Designing a nanobody against coiled-coil domain-containing protein 115

Our target is coiled-coil domain-containing protein 115 from Syrphini, or possibly one domain of it: MPQKLTCEDYKHLSLAEVHEHLDDLHLELLSLVEQLVQCKVTIEKVTNEGRINCAKARYIQGQTTVGISKLPTEESQEFNALVRVEQIKSESPCADKEFQLKRYPIDKEAGFIDPIRWFGVLVPRPLQITKEKFQSSLELVIEAANIQVQMDSIMVSIKKLKEQKSFLNKLAIK

Our starting nanobody, numbered sequentially rather than by an antibody scheme, is: EVQLVESGGGVVQPGGSLRLSCVASRIDFRRSTLAWYRQTPGNQRDWLATISSLGFTYYADSVKGRFTVSRDNAKNTVYLQMNSLRPEDTALYYCRDTISLYWGQGTLVTVSS

Predicted complex (target, then binder):
């Protein structure tokens, strides 16, 4: 059965129960570390694919057509982000926050433009793949952030249980 | 509240295969990361596999190469395909939304002659 000790008061637990829950939380933490590492490795792979395809696009169209000179500067017209990271309250009673991406539809009048258009009306297929890969990397970054939030919550619970263990051990010595 | 329902467990012989299903409701499934765990009596739950919202998969070393996680966003369902099953794979199998900390009820897999 699931045990959610991350937001509970641990003062009612026996020493044996504290030991068992500490073991459970440490194993869960190690599982999340492995998941976070694999997520970060996947981010690296996806962004590498994006960079390779960006290089292919530059080869096909030339460096001045697909390059830094096409990016907006401080002197360019203002525009709005099509994607924002939002922090929302988690459905879990133990977690304080959850991150998600908010996506906006294209609306040129409101300043929501597709950044791929900075490189022209007709762009090569590798540039479209570049866009897709970096958009996917944003989703993975959010996943990694949410794993980190869960790990932080577990670490707080472990600290509280260790304090209770220390208290109970002192009572047993007396 | 999030609801996760596992199914597909049963009894199989060593070397056999099973496919587990987990149907999720009351979550934004397309944005959810889902994971499979298992638990044997007297032991902690072990993480097995995770599938991200984009379909990237991660596996624990103990099951890599034998188990495959997949998802069907149209059915709000995550699958665990288990091949080359061994007696030590006998356990209660759970799925979990990795963010909400909810667990399902589990589905029992028994691998025995």
């Amino acid at each position: 059965m699931p045990q959610k000790l991350t937001c509970e008061d641990y003062k009612h637990l026996s020493l044996a129960e504290v030991h068992e829950h500490l073991d459970d939380l440490h194993l869960e933490l190690l599982s999340l570390v492995e998941q976070l590492v694999q997520c970060k490795v996947t981010i690296e792979k996806v962004t590498n694919e994006g960079r390779i395809n960006c290089a292919k696009a530059r080869y096909i169209q030339g460096q001045t057509t697909v390059g830094i000179s096409k990016l907006p500067t401080e002197e360019s017209q203002e525009f709005n982000a099509l994607v924002r990271v939002e922090q929302i309250k988690s459905e879990s009673p133990c977690a304080d926050k959850e991150f998600q991406l908010k996506r906006y539809p294209i609306d040129k009048e409101a300043g929501f433009i597709d950044p791929i258009r900075w490189f022209g009306v007709l762009v090569p297929r590798p540039l479209q793949i570049t866009k897709e890969k970096f958009q996917s990397s944003l989703e993975l970054v959010i996943e990694a952030a949410n794993i980190q939030v869960q790990m932080d919550s577990i670490m707080v619970s472990i600290k509280k249980l260790k304090e209770q263990k220390s208290f109970l051990n002192k009572l047993a010595i007396k | 509240e999030v609801q996760l329902v596992e199914s597909g467990g049963g009894v199989v012989q060593p070397g056999g295969s099973l496919r587990l299903s987990c149907v999720a409701s009351r979550i934004d499934f397309r944005r959810s990361t889902l994971a499979w765990y298992r638990q044997t009596p007297g032991n902690q739950r072990d993480w097995l596999a995770t599938i991200s919202s984009l379909g990237f998969t991660y596996y624990a070393d103990s099951v890599k190469g034998r188990f495959t996680v997949s998802r069907d966003n149209a059915k709000n369902t995550v699958y665990l395909q288990m091949n080359s099953l061994r007696p030590e794979d006998t356990a209660l199998y759970y799925c979990r939304d990795t963010i909400s900390l909810y667990w399902g009820q589990g589905t029992l897999v028994t691998v025995s002659s």

All the structures and effects here come from computation, not from experiment.

We begin with Y58M in the binder's CDR2 and L101K in its CDR3. The starting design, our current lead, has no reliable pose, so we cannot say what either old residue touches. The binder with both changes is predicted to underperform it. This mutant has no reliable pose either, leaving the reason open.

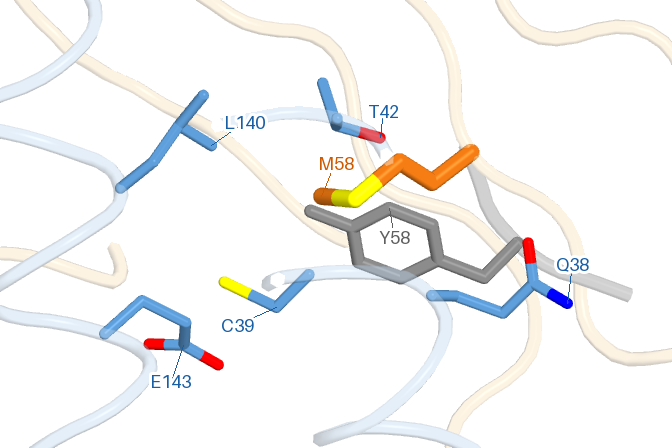
Y58M near target Gln38, Cys39, Thr42, Leu140 and Glu143, with the old side chain gray, the new one orange and target residues blue. Only one of the repeated predictions is pictured each time, with dashes for its possible hydrogen bonds; some don't hold up in repeat predictions, and the text doesn't count them.

Next, Y58I and L101A put a branched hydrocarbon and a methyl group at those same positions. It would seem from the prediction that they leave affinity lower. The placement stays uncertain, and we cannot separate the two effects.

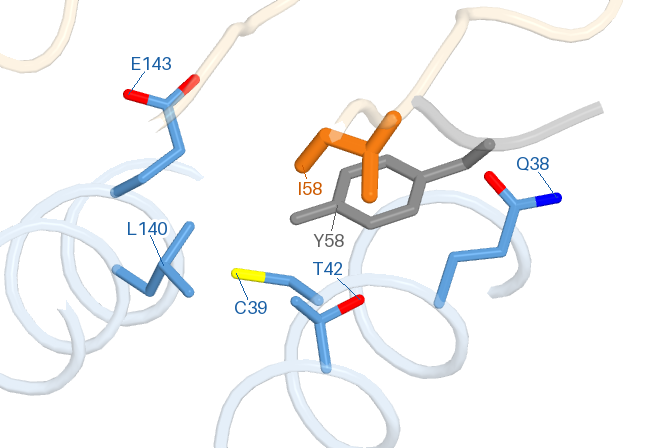
Y58I near target Gln38, Cys39, Thr42, Leu140 and Glu143.

Now take T98L, which makes a small polar CDR3 residue, its partners unknown, hydrophobic. The computed verdict is weaker binding than the current lead. No dependable contacts emerge to explain it.

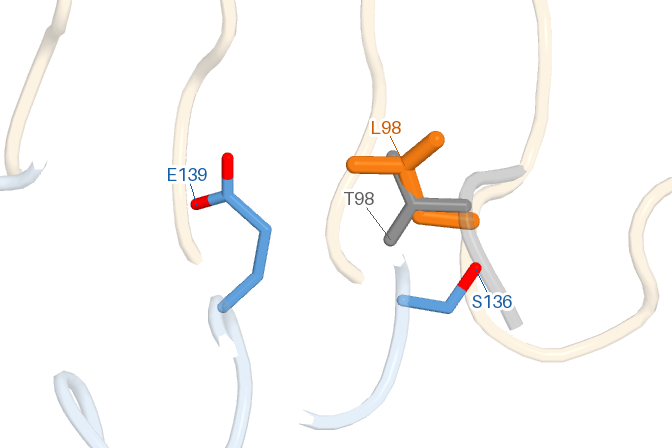
T98L near target Ser136 and Glu139, with the old binder laid onto the new pose.

T98Y offers an aromatic ring in place of the same threonine. If we make this change, the binder is expected to bind less strongly. The pose remains unresolved, but bulk alone does not appear to help.

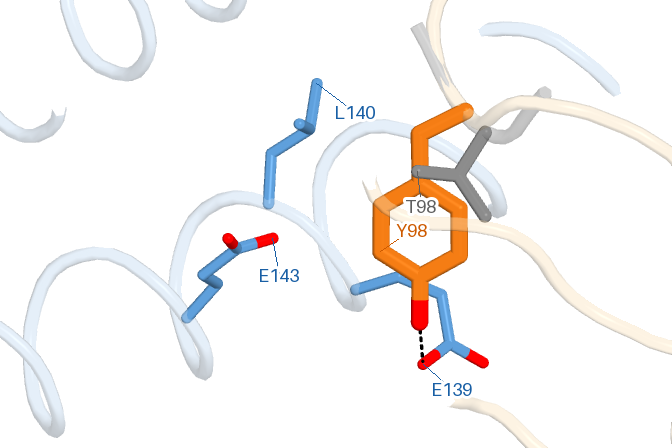
T98Y near target Glu139, Leu140 and Glu143, with the old binder laid onto the new pose.

Y58L and Y59F replace neighboring CDR2 tyrosines, again with no known partners. Predicted binding worsens. Both hydroxyls are gone, though without a trustworthy pose we cannot blame any particular bond.

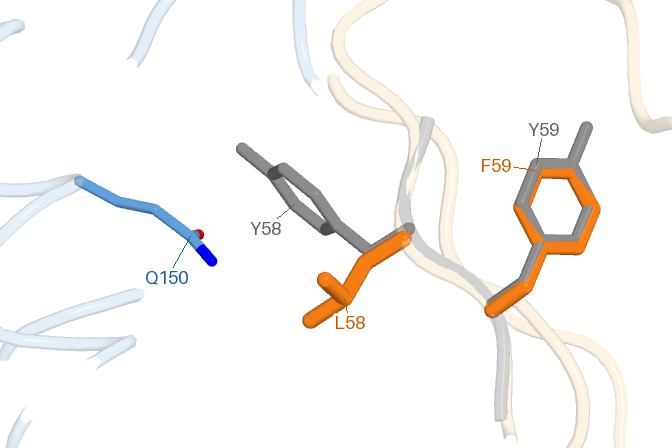
Y58L and Y59F near target Gln150, with the old binder laid onto the new pose.

T98Q exchanges the threonine in CDR3 for a longer side chain ending in an amide. Should the binder carry it, its predicted affinity rises sharply, and this becomes the current lead. We now have a credible pose, with Gln98 just brushing the target's Glu28 and Gln150. Glutamine may combine reach and polarity as threonine, leucine and tyrosine do not, although such light contact hardly explains so large a gain.

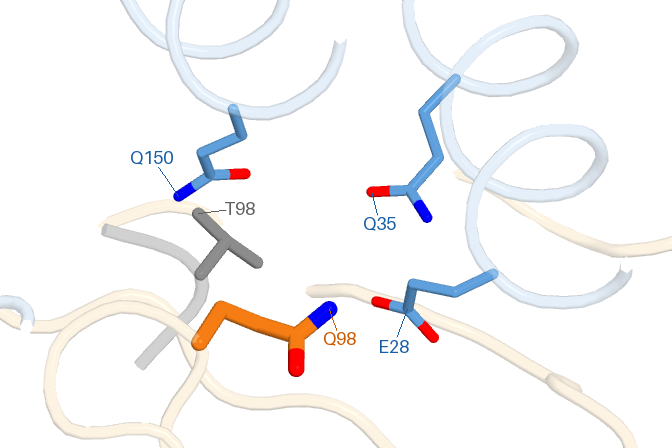
T98Q near target Glu28, Gln35 and Gln150.

Consider T50R with L54P, both in CDR2. In the current lead, Thr50 hydrogen-bonds to the target's Gln35, and Leu54 rests against its Glu139. The binder with this pair is predicted to fall far short. It docks differently, with Arg50 forming salt bridges to target Glu98 and Glu143, and Pro54 against Glu28. Attractive charge pairs apparently fail to make up for the original fit, and either change could be responsible.

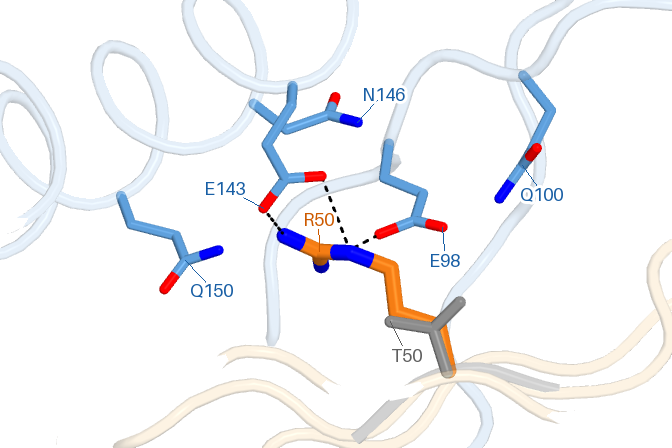
T50R near target Glu98, Gln100, Glu143, Asn146 and Gln150, with the old binder laid onto the new pose.

S100N enlarges a CDR3 serine that only grazes the target's Pro93. In the model, this seems to leave affinity lower. Asn100 lies against Glu91 in the same target loop, a contact that does not explain the decline.

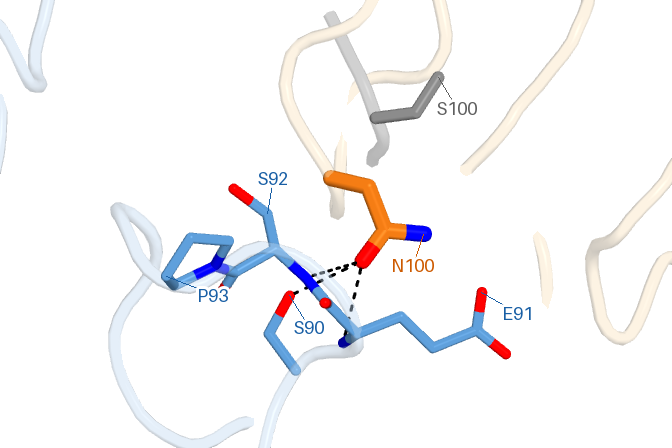
S100N near target Ser90, Glu91, Ser92 and Pro93.

Now we pair Y58N with Y102L. The binder's Tyr58 packs against target Gln35, Gln38, Cys39 and Glu143, and hydrogen-bonds to that glutamate, while Tyr102 in CDR3 has no stable partner. Here the prediction is greatly weakened binding. The pose changes, and neither new residue keeps a steady contact. Losing a ring that bridges helical stretches of the target is the likelier cause, though the changes come together.

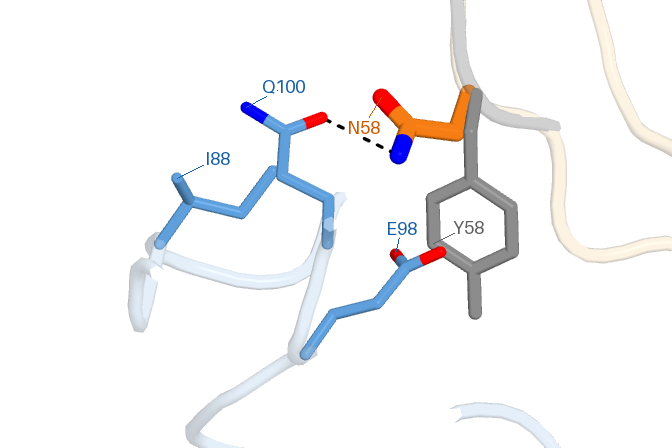
Y58N near target Ile88, Glu98 and Gln100, with the old binder laid onto the new pose.

F56Y adds a hydroxyl to a CDR2 ring lying on target Thr42 and Leu140, while Q98T restores threonine where glutamine brushes Glu28 and Gln150. If we make both changes, the binder is expected to hold on less strongly. Tyr56 keeps the ring's contacts and adds Val46, and Thr98 makes a backbone hydrogen bond to Gln150. Other contacts form too, but the binder's Tyr58 leaves Gln35. Giving up glutamine plausibly costs something, and we cannot judge F56Y alone.

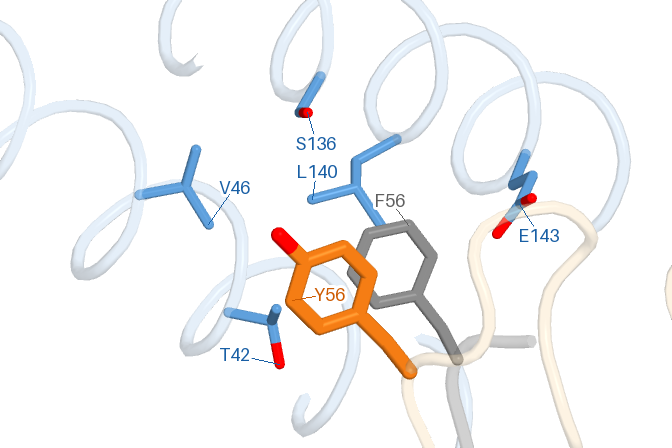
F56Y near target Thr42, Val46, Ser136, Leu140 and Glu143.

L54R puts a positive charge where the binder's leucine lies against target Glu139. Predicted binding worsens dramatically, and the pose is no longer reliable. A nearby acid does not guarantee a salt bridge, and this spot may prefer leucine's compact, nonpolar shape.

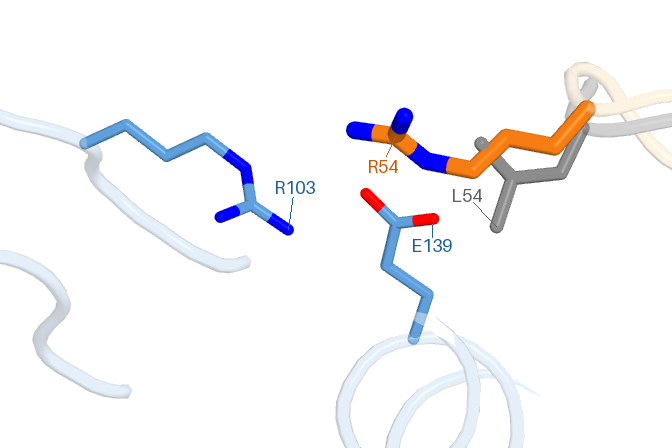
L54R near target Arg103 and Glu139, with the mutant laid onto the earlier design's pose.

S52T adds a methyl group to the CDR2 serine that hydrogen-bonds to target Glu143. Should the binder carry it, its computed affinity falls. Thr52 bonds to Glu139 instead, and the pose slides. The binder's Tyr37 trades its bond with Glu28 for one with Gln35, and Thr50 loses its own bond to Gln35. Even slight branching seems to push the interface out of register.

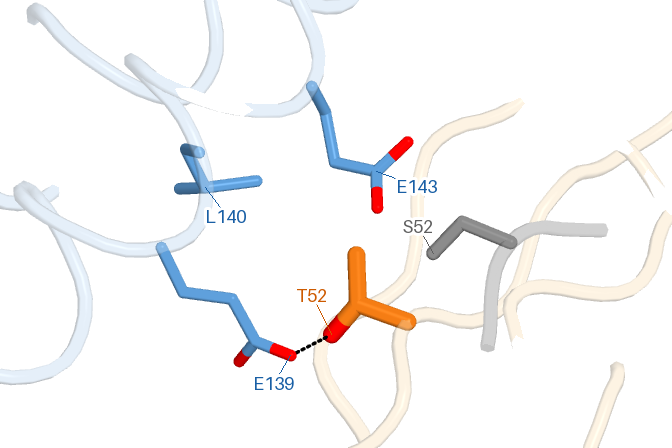
S52T near target Glu139, Leu140 and Glu143.

T57S removes a methyl group from a CDR2 residue that just skims target Gln38. This binder is predicted to underperform the current lead. Ser57 has no stable partner, and although Phe56 gains target Val46, Tyr37 loses its bond to Glu28 and Tyr58 leaves Gln35. Threonine may help by steadying its neighbors.

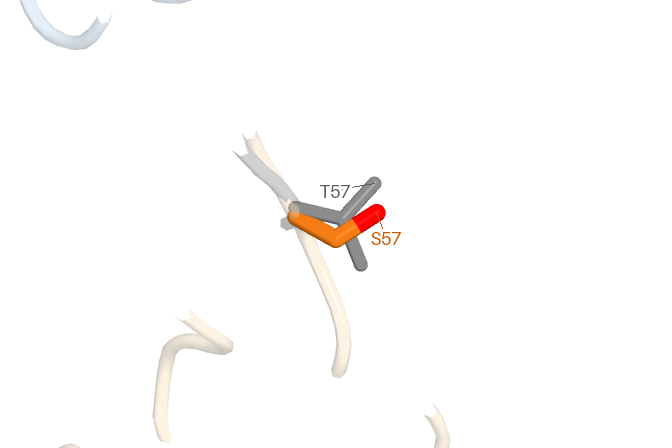
T57S, with the old binder laid onto the new pose and no target residue close enough to draw.

S52I and Y59F each remove a hydroxyl. The binder's Ser52 bonds to target Glu143, while Tyr59 makes a backbone hydrogen bond to Gln38. The pair would seem to leave predicted affinity far lower. In a shifted pose, Ile52 meets Leu140, Phe59 scarcely reaches Gln38, and both Thr50 and Tyr58 lose their hold on Gln35. This fits a need for a small hydrogen-bond donor at 52, although Y59F may contribute.

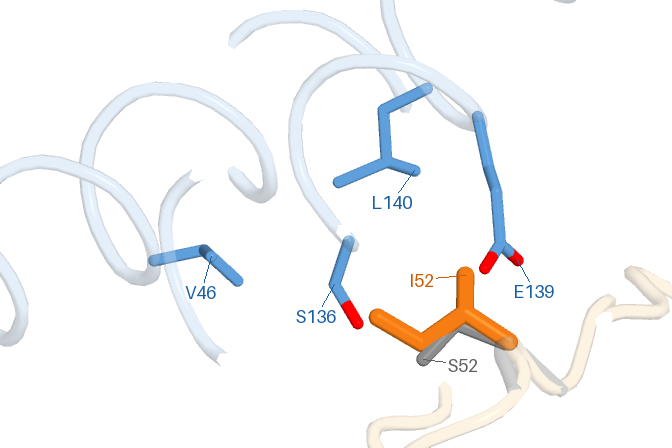
S52I near target Val46, Ser136, Glu139 and Leu140, with the old binder laid onto the new pose.

Q98S shortens the glutamine that lightly meets target Glu28 and Gln150, while keeping it polar. The calculation calls binding much weaker. The binder shifts, Ser98 sits against Glu143, and its Tyr37, Trp47 and Tyr58 lose contacts with Glu28, Ser31 and Gln35, respectively. Polarity without length appears insufficient.

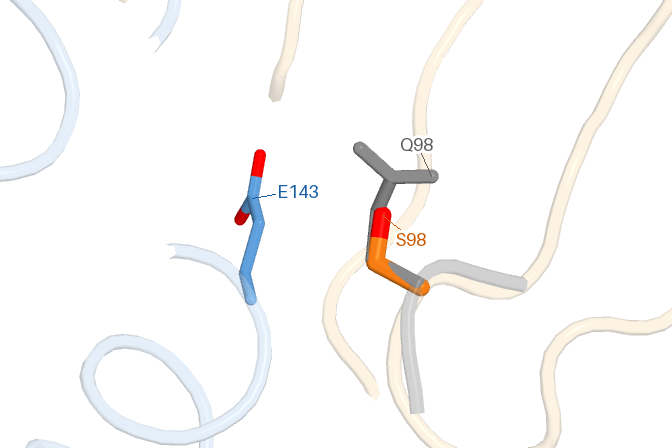
Q98S near target Glu143, with the old binder laid onto the new pose.

We turn to CDR1 with S32A and T33N, where neither old residue has a steady target contact. If we make these changes, the binder is predicted to bind more strongly, and it becomes the current lead, keeping T98Q. The new residues have no steady contacts either. However, neighboring Arg31 now packs against target Glu91 and bonds to the backbone of Lys89, and Tyr37 gains Leu27, while Leu54 leaves Glu139. The pair may reshape CDR1 to present its arginine better, but we cannot credit either change alone.

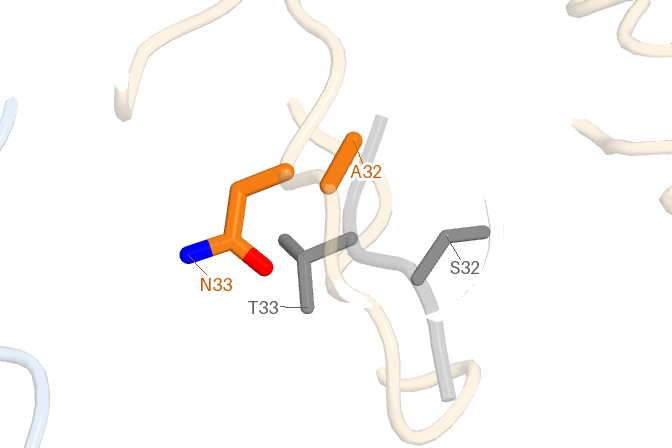
S32A and T33N, with no target residue close enough to draw.

T50W places a large ring where the binder's threonine both touches and hydrogen-bonds to target Gln35. Modelled binding worsens sharply. Trp50 packs against Cys39, Glu143 and Ile147, but the pose moves, and Arg31 loses its bond to Lys89 and its packing on Glu91. Like arginine earlier, tryptophan is probably too large for this position.

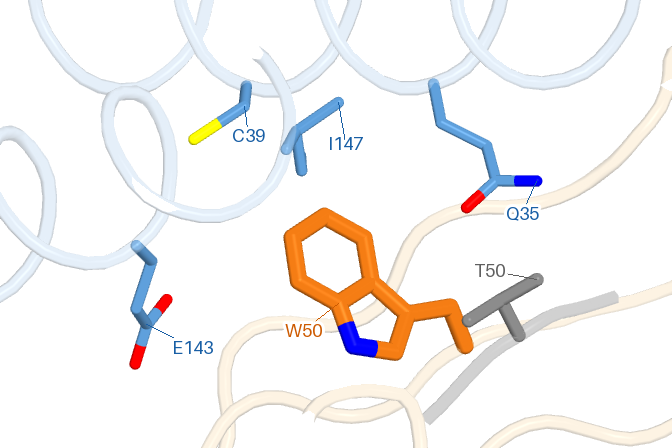
T50W near target Gln35, Cys39, Glu143 and Ile147.

The best design overall carries S32A, T33N and T98Q, has a confidently modelled interface, and is predicted to bind far better than our starting nanobody: EVQLVESGGGVVQPGGSLRLSCVASRIDFRRANLAWYRQTPGNQRDWLATISSLGFTYYADSVKGRFTVSRDNAKNTVYLQMNSLRPEDTALYYCRDQISLYWGQGTLVTVSS

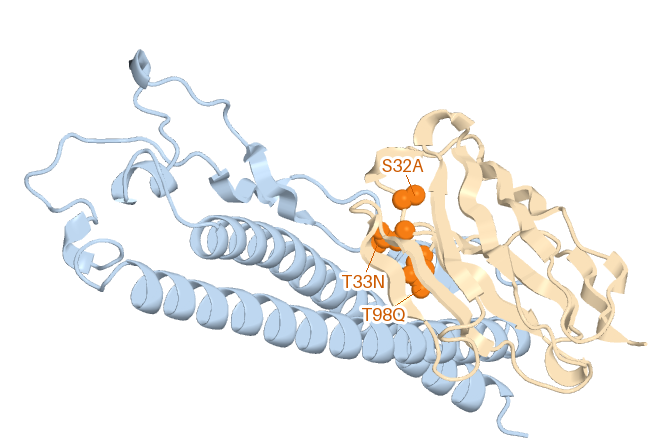
The final complex, with the target pale blue, the binder pale orange and side chains that differ from the start as orange spheres.

So what does this target want? The predictions favor a close fit against its acid-rich helices. At binder position 98 they favor glutamine, long and polar, which in the final model hydrogen-bonds to Glu28 and Gln35 and makes a backbone bond to Gln150. In CDR2 they favor small hydroxyl residues, Thr50 for Gln35 and Ser52 for Glu143, with Thr57 retained. Around these, Leu54, Phe56 and Tyr58 supply packing near Glu143, and Tyr58 adds a hydrogen bond.

The final model also sets framework Tyr37, Trp47 and Trp103 along the target helix from Leu27 to Gln35. The binder's Arg96 pairs with Asp24 and Glu28, and its Arg31, apparently helped by Ala32 and Asn33 together, pairs with Glu91 and Glu98. Those arginines and framework residues are never varied, so their importance is inferred from contacts alone.

The predictions argue against enlarging positions 50 and 52, replacing Tyr58, making position 98 short or hydrophobic, and adding arginine merely because an acid is near. They favor changes that preserve the contacts around the target's Glu28, Gln35 and Glu143 over those that gain a new contact by displacing the binder.